Interviewer: The target is the protein TonB from an endosymbiont of Tevnia jerichonana, possibly just one domain: MPLVRIPPRYPRRALLRRSEGHVVVQFTIDPDGGVSDPKVVEAEPKGFFEQAALRAIRGWKFQPQLENGVAVARSATQTIRFSLKK

The starting binder is a nanobody, numbered sequentially along its chain: QVQLVESGGGLVQAGGSLRLSCAASGFTFSNHTMYWYRQAPGKEREWVAAISSSDIRARYADSVKGRFTISRDNAKNTVYLQMNSLKPEDTAVYYCNVPVAVRGTEEKNYWGQGTQVTVSA

The predicted pose of the binder on its target:
Amino acid sequence: MPLVRIPPRYPRRALLRRSEGHVVVQFTIDPDGGVSDPKVVEAEPKGFFEQAALRAIRGWKFQPQLENGVAVARSATQTIRFSLKK
Amino acid sequence: QVQLVESGGGLVQAGGSLRLSCAASGFTFSNHTMYWYRQAPGKEREWVAAISSSDIRARYADSVKGRFTISRDNAKNTVYLQMNSLKPEDTAVYYCNVPVAVRGTEEKNYWGQGTQVTVSA
């Protein structure tokens, strides 16, 4: 779904503990395709990945929503996964 | 009831400045991104600027970058649009907009009545 995806930085604490997981982020796709007001609505495990996910998604871009030819804001969710696979 | 009321429009010569205000009520203003749009005669409504709620991040349409500044005052539930270096092409009705969640994932867009900006040559 994103047109531009900046990968999150793997948190050092999670890397040292070999922890993997995901974060579900709710946000707004603005009329220019940018991200506004991102917030975490789910994280597993809690306390490791939230800030990395929020920092990353602020740099993402999505296709703007069109209503009758007018680009409008739209609420969206995204799951950001953290995996140690190459 | 969500209400948005724009003010500050008027007639100004090219190169001049105007500051628009939008007073908001009926929702938690500090939690919502606020938007300005405009509609020129015979044209479709187009996005102009946005300001986020959480990090006060402003974004602009290419046609107004460097000339317009969006800002907000959460204590007054008000969003502003400072318009500098105005051109006749900026002539339009300017609208304040907020999308608000109404149920689940459903959102409703709310619009003000608009304020007329006229830029004479």

How does it sit?

Designer: The structures here are predicted, and every verdict on binding is calculated from them, not measured. The binder's Thr33 in CDR1 and Ser53 and Ser54 in CDR2 hydrogen-bond to the target's Asp37. Binder Tyr35 and Arg59 meet target Asp30, while framework Tyr37 and Trp47 rest on the target's loops. In CDR3, Glu107 reaches target Ser75.

Interviewer: What does Tyr35→Arg/Asp55→Ile do?

Designer: It is a large predicted loss. Tyr35 hydrogen-bonds to the target's Asp30 and lies against Pro31 and Ala73, while Asp55 forms a salt bridge with target Arg58. The variant has no reliable placement, and either edit could be responsible.

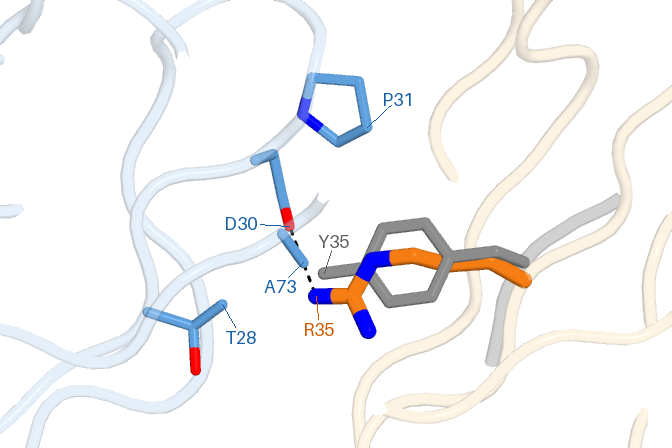
Tyr35→Arg near target Asp30, Pro31 and Ala73, with the old side chain gray, the new one orange and target residues blue. These views use one predicted model apiece and draw its polar contacts as dashes; only those that persist from model to model count as bonds in the text.

Interviewer: And Tyr35→Gln alone?

Designer: That is computed to be strongly unfavorable, and the model cannot settle on a binding position. Glutamine can hydrogen-bond, but it probably cannot replace a broad ring against the target's Pro31 and Ala73.

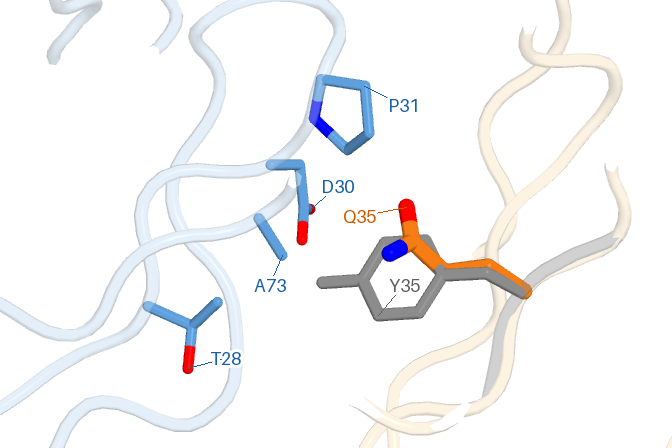
Tyr35→Gln, laid onto the earlier design's pose, near target Asp30, Pro31 and Ala73.

Interviewer: What about Arg59→Gly in CDR2?

Designer: It is expected to hurt badly. Arg59 forms salt bridges with the target's Asp30 and Asp32, and with glycine no trustworthy complex emerges. Removing the whole side chain may leave a gap or loosen the binder's backbone, so charge need not be the cause.

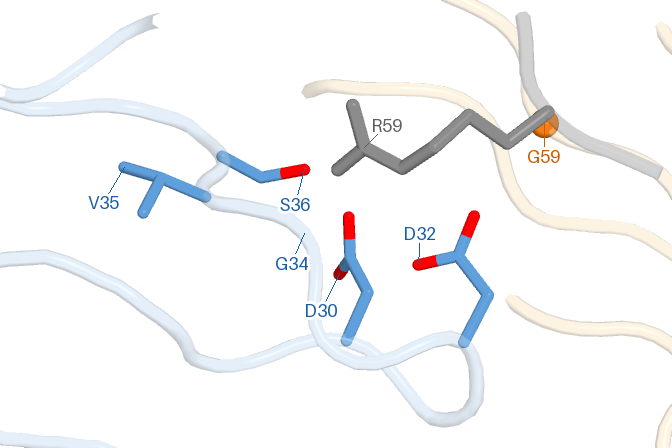
Arg59→Gly beside target Asp30, Asp32 and Gly34.

Interviewer: How does Ser52→Thr/Asp55→Gln compare with the starting design, still the baseline?

Designer: They are about level by the score. Threonine's extra methyl group brings fuller contact with target Asp37, while Gln55 only grazes target Arg58. That salt bridge looks dispensable, unless the two edits offset each other.

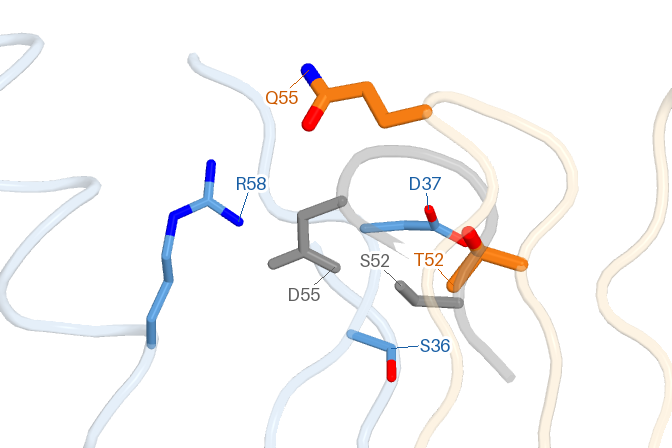
Ser52→Thr/Asp55→Gln with target Ser36, Asp37 and Arg58.

Interviewer: What happens with Glu107→Pro?

Designer: Predicted binding hardly moves. Proline gives up the hydrogen bond to the backbone of target Ser75 but still leans on that residue, which suggests the bond contributes little.

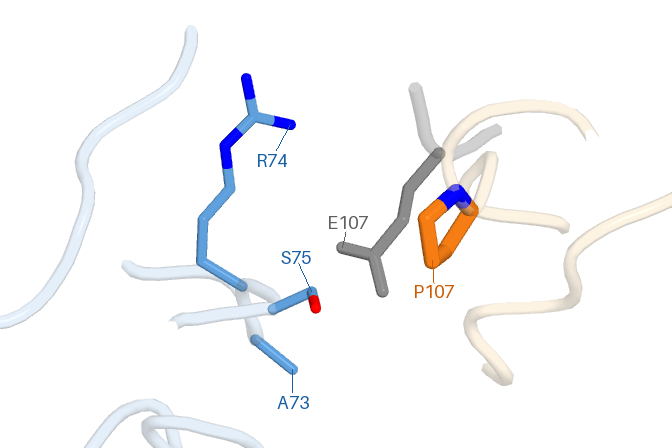
Glu107→Pro beside target Ala73, Arg74 and Ser75.

Interviewer: And Tyr35→Trp/Ser54→Gln?

Designer: The model sees no real difference. Trp35 covers the target's Asp30, Pro31 and Ala73 without tyrosine's hydrogen bond, so a large ring may be enough here. Gln54 lets go of target Asp37. Elsewhere, binder Arg59 loses its salt bridge to Asp32, and binder Glu107 gains a hydrogen bond to Ser75.

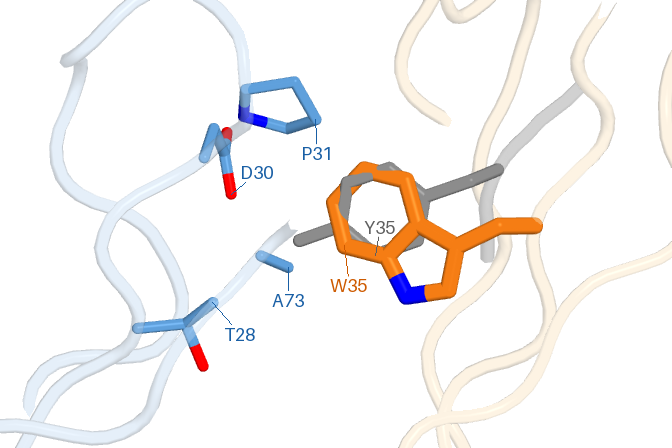
Tyr35→Trp with target Asp30, Pro31 and Ala73.

Interviewer: What comes of His32→Ile/Asn109→His?

Designer: The pair is computed to be neutral. Binder position 32 makes no lasting contact either way. Asn109 only brushes target Glu67, whereas His109 rests on Val72 and Ala73 and hydrogen-bonds to the Ala73 backbone. Binder Ser54 loses a hydrogen bond to Asp37, perhaps cancelling the benefit.

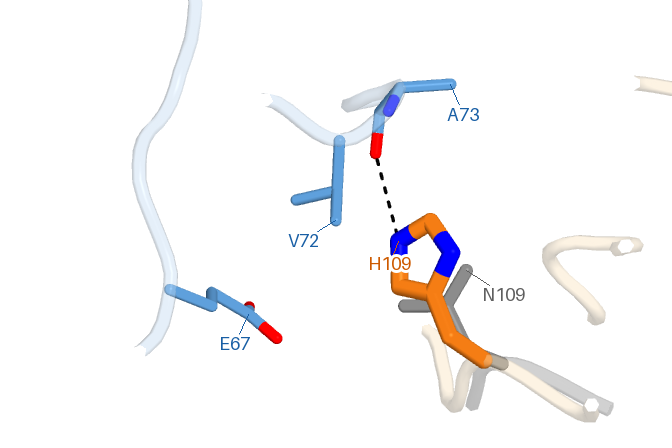
Asn109→His near target Glu67, Val72 and Ala73.

Interviewer: How about His32→Lys/Glu106→Pro?

Designer: That is a predicted gain, and it becomes the baseline. Lys32 just reaches target Asp37, and position 106 stays clear of the target. Binder Pro99 now meets Ala73, and Glu107 trades its packing against Ser75 for a hydrogen bond. Lysine may suit the acidic surface, or proline may steady CDR3, but the contacts explain little and neither edit can be singled out.

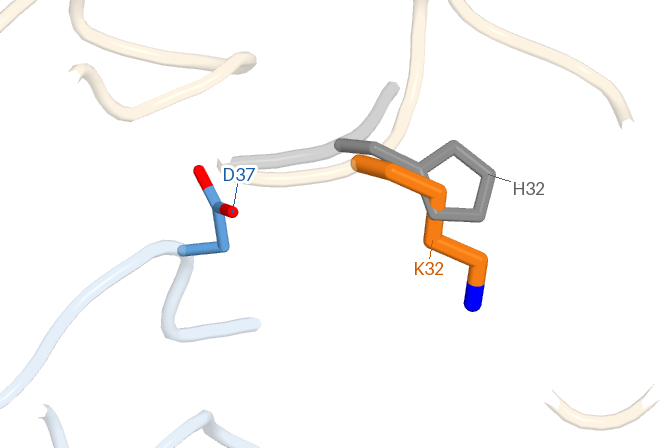
His32→Lys near target Asp37.

Interviewer: From that baseline, what does Pro99→Leu in CDR3 do?

Designer: It is superior by the score and is carried forward. Proline touches the target's Ala73, while leucine extends to Arg74 as well. The longer nonpolar side chain plausibly covers more surface where that target strand begins. Binder Thr33 also gains a backbone hydrogen bond to Asp37.

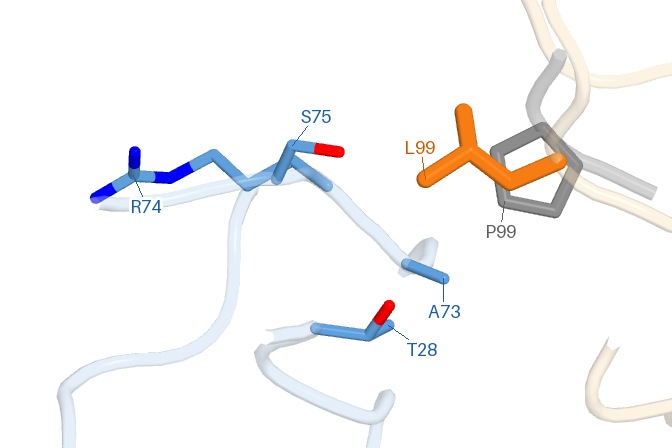
Pro99→Leu with target Ala73, Arg74 and Ser75.

Interviewer: And the charge reversal Arg57→Asp?

Designer: It is expected neither to help nor to hurt. Arg57, in CDR2, only skims the target's Val35 and Arg58, and aspartate makes no persistent contact. The position seems too peripheral for its charge to matter much.

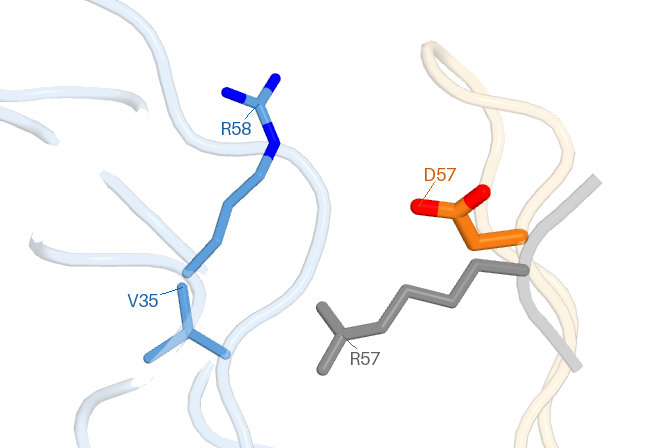
Arg57→Asp near target Val35 and Arg58.

Interviewer: What about Arg59→Asn?

Designer: By the model, it is about as likely to bind as the baseline. The salt bridges to target Asp30 and Asp32 give way to glancing contacts, so they appear unnecessary in this design. Glycine's earlier result may reflect having no side chain, though the baseline has changed since then.

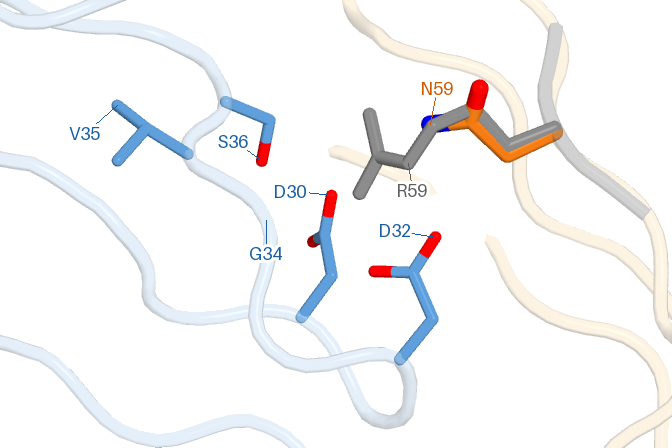
Arg59→Asn beside target Asp30, Asp32 and Gly34.

Interviewer: How does Thr33→Tyr fare?

Designer: It is inferior by the score. Thr33 sits against target Ser36 and hydrogen-bonds to Asp37. Tyrosine contacts both and bonds to the Asp37 backbone, and binder Tyr37 picks up Pro31. However, binder Ser53 loses its hydrogen bonds to Asp37, so the bulky ring probably crowds CDR2 away.

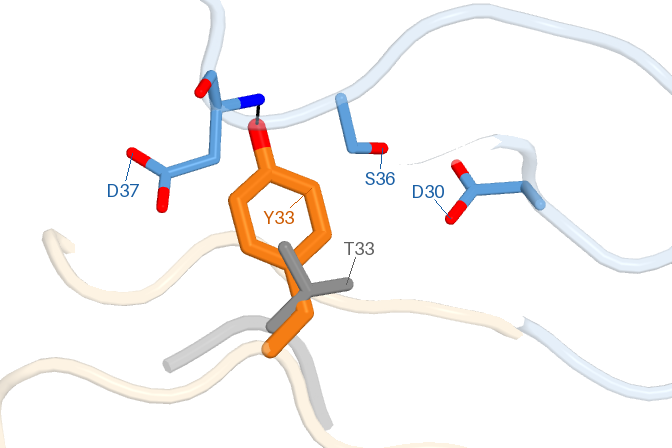
Thr33→Tyr with target Asp30, Ser36 and Asp37.

Interviewer: And Tyr35→Phe/Asn109→Asp?

Designer: The variant is far less likely to bind, by the model, and has no dependable placement. In the baseline, Tyr35 hydrogen-bonds to target Asp30, and Asn109 to the backbone of target Ala73. Phenylalanine lacks tyrosine's hydroxyl and tryptophan's size, while aspartate lacks asparagine's hydrogen-bond donor and adds negative charge. Either could explain the result.

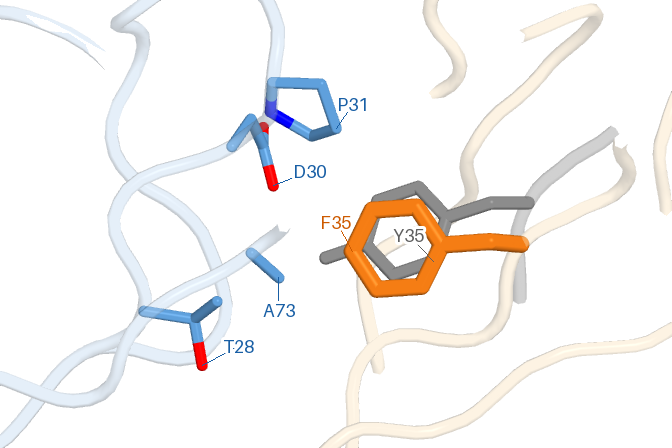
Tyr35→Phe near target Asp30, Pro31 and Ala73.

Interviewer: What does Lys32→Arg/Ser53→Glu give?

Designer: The prediction is essentially unchanged. Arg32 grazes target Asp37 as lysine does, while Glu53 gives up serine's hydrogen bonds and only brushes it. Those bonds are evidently not always needed, so their loss alone may not explain the Tyr33 result.

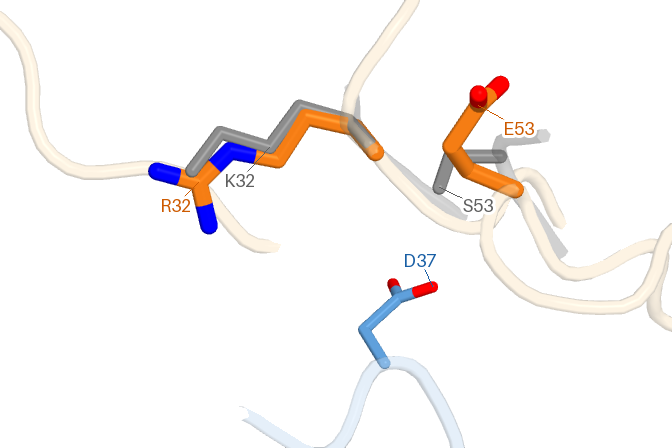
Ser53→Glu/Lys32→Arg near target Asp37.

Interviewer: What about Thr33→Val?

Designer: It is computed to be strongly favorable and becomes the baseline. Valine keeps threonine's shape but has a methyl in place of the hydroxyl. It drops the hydrogen bonds to target Asp37 and nestles against both Ser36 and Asp37. Binder Ser54 also closes on Asp37, and the gain comes despite binder Asp55 nearing that like charge. I infer that a compact nonpolar fit matters more here than hydrogen bonding.

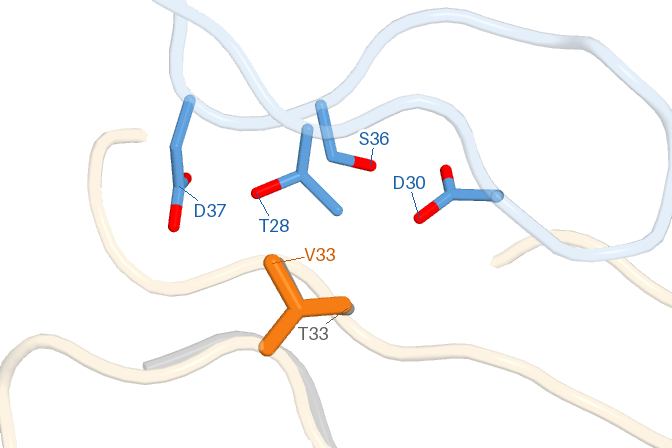
Thr33→Val with target Asp30, Ser36 and Asp37.

Interviewer: And Ser53→Arg/Leu99→His?

Designer: Together they bring a steep predicted loss. Arg53 gains a salt bridge with target Asp37. His99 keeps leucine's contacts and adds a hydrogen bond to the Ala73 backbone, and binder Arg59 bonds to Ser36. Yet Val33 loses its fit against Ser36 and Asp37, and Ser54 no longer presses on Asp37. The new polar contacts may cost more valuable packing, though the blame cannot be divided between the edits.

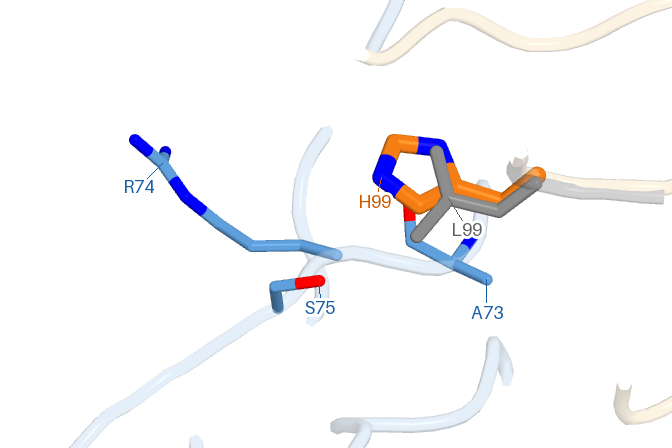
Leu99→His with target Ala73, Arg74 and Ser75.

Interviewer: Which design comes out best overall?

Designer: The one carrying His32→Lys/Thr33→Val/Pro99→Leu/Glu106→Pro. It is far superior to the start by the score, and its interface is predicted with confidence.

Its sequence is: QVQLVESGGGLVQAGGSLRLSCAASGFTFSNKVMYWYRQAPGKEREWVAAISSSDIRARYADSVKGRFTISRDNAKNTVYLQMNSLKPEDTAVYYCNVLVAVRGTPEKNYWGQGTQVTVSA

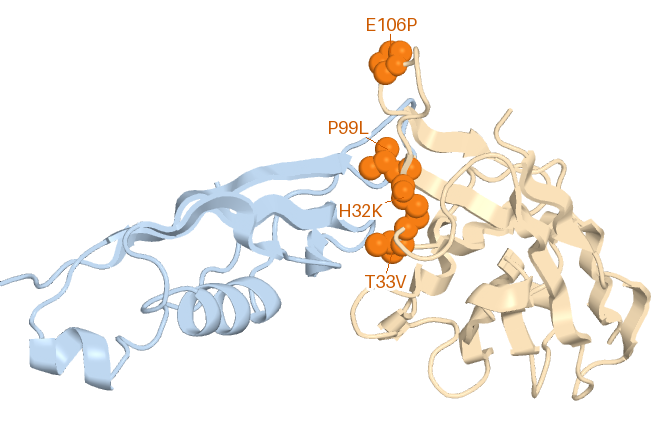
The whole final complex, with the target pale blue, the binder pale orange and side chains that differ from the start as orange spheres.

Interviewer: So what does this target want from a binder?

Designer: The predictions favor close packing at three places. Against the target's Ser36 and Asp37, binder position 33 does best with compact, nonpolar valine. Over target Asp30, Pro31 and Ala73, position 35 suits a large aromatic ring with a polar group, tyrosine or apparently tryptophan. At target Ala73 and Arg74, position 99 prefers leucine to proline.

Around these, Ser53 and Ser54 hydrogen-bond to target Asp37, and Asn109 to the Ala73 backbone. Lys32 and Pro106 are favored as a pair. Framework Tyr37, Arg45, Trp47 and Trp111 also rest on the target's loops, though no trial tests them. Positions 57 and 107 look tolerant, and position 59 accepts arginine or asparagine.

The predictions argue against a bulky ring at 33, losing the ring at 35, glycine at 59, and adding salt bridges or hydrogen bonds at the expense of the fit around Val33.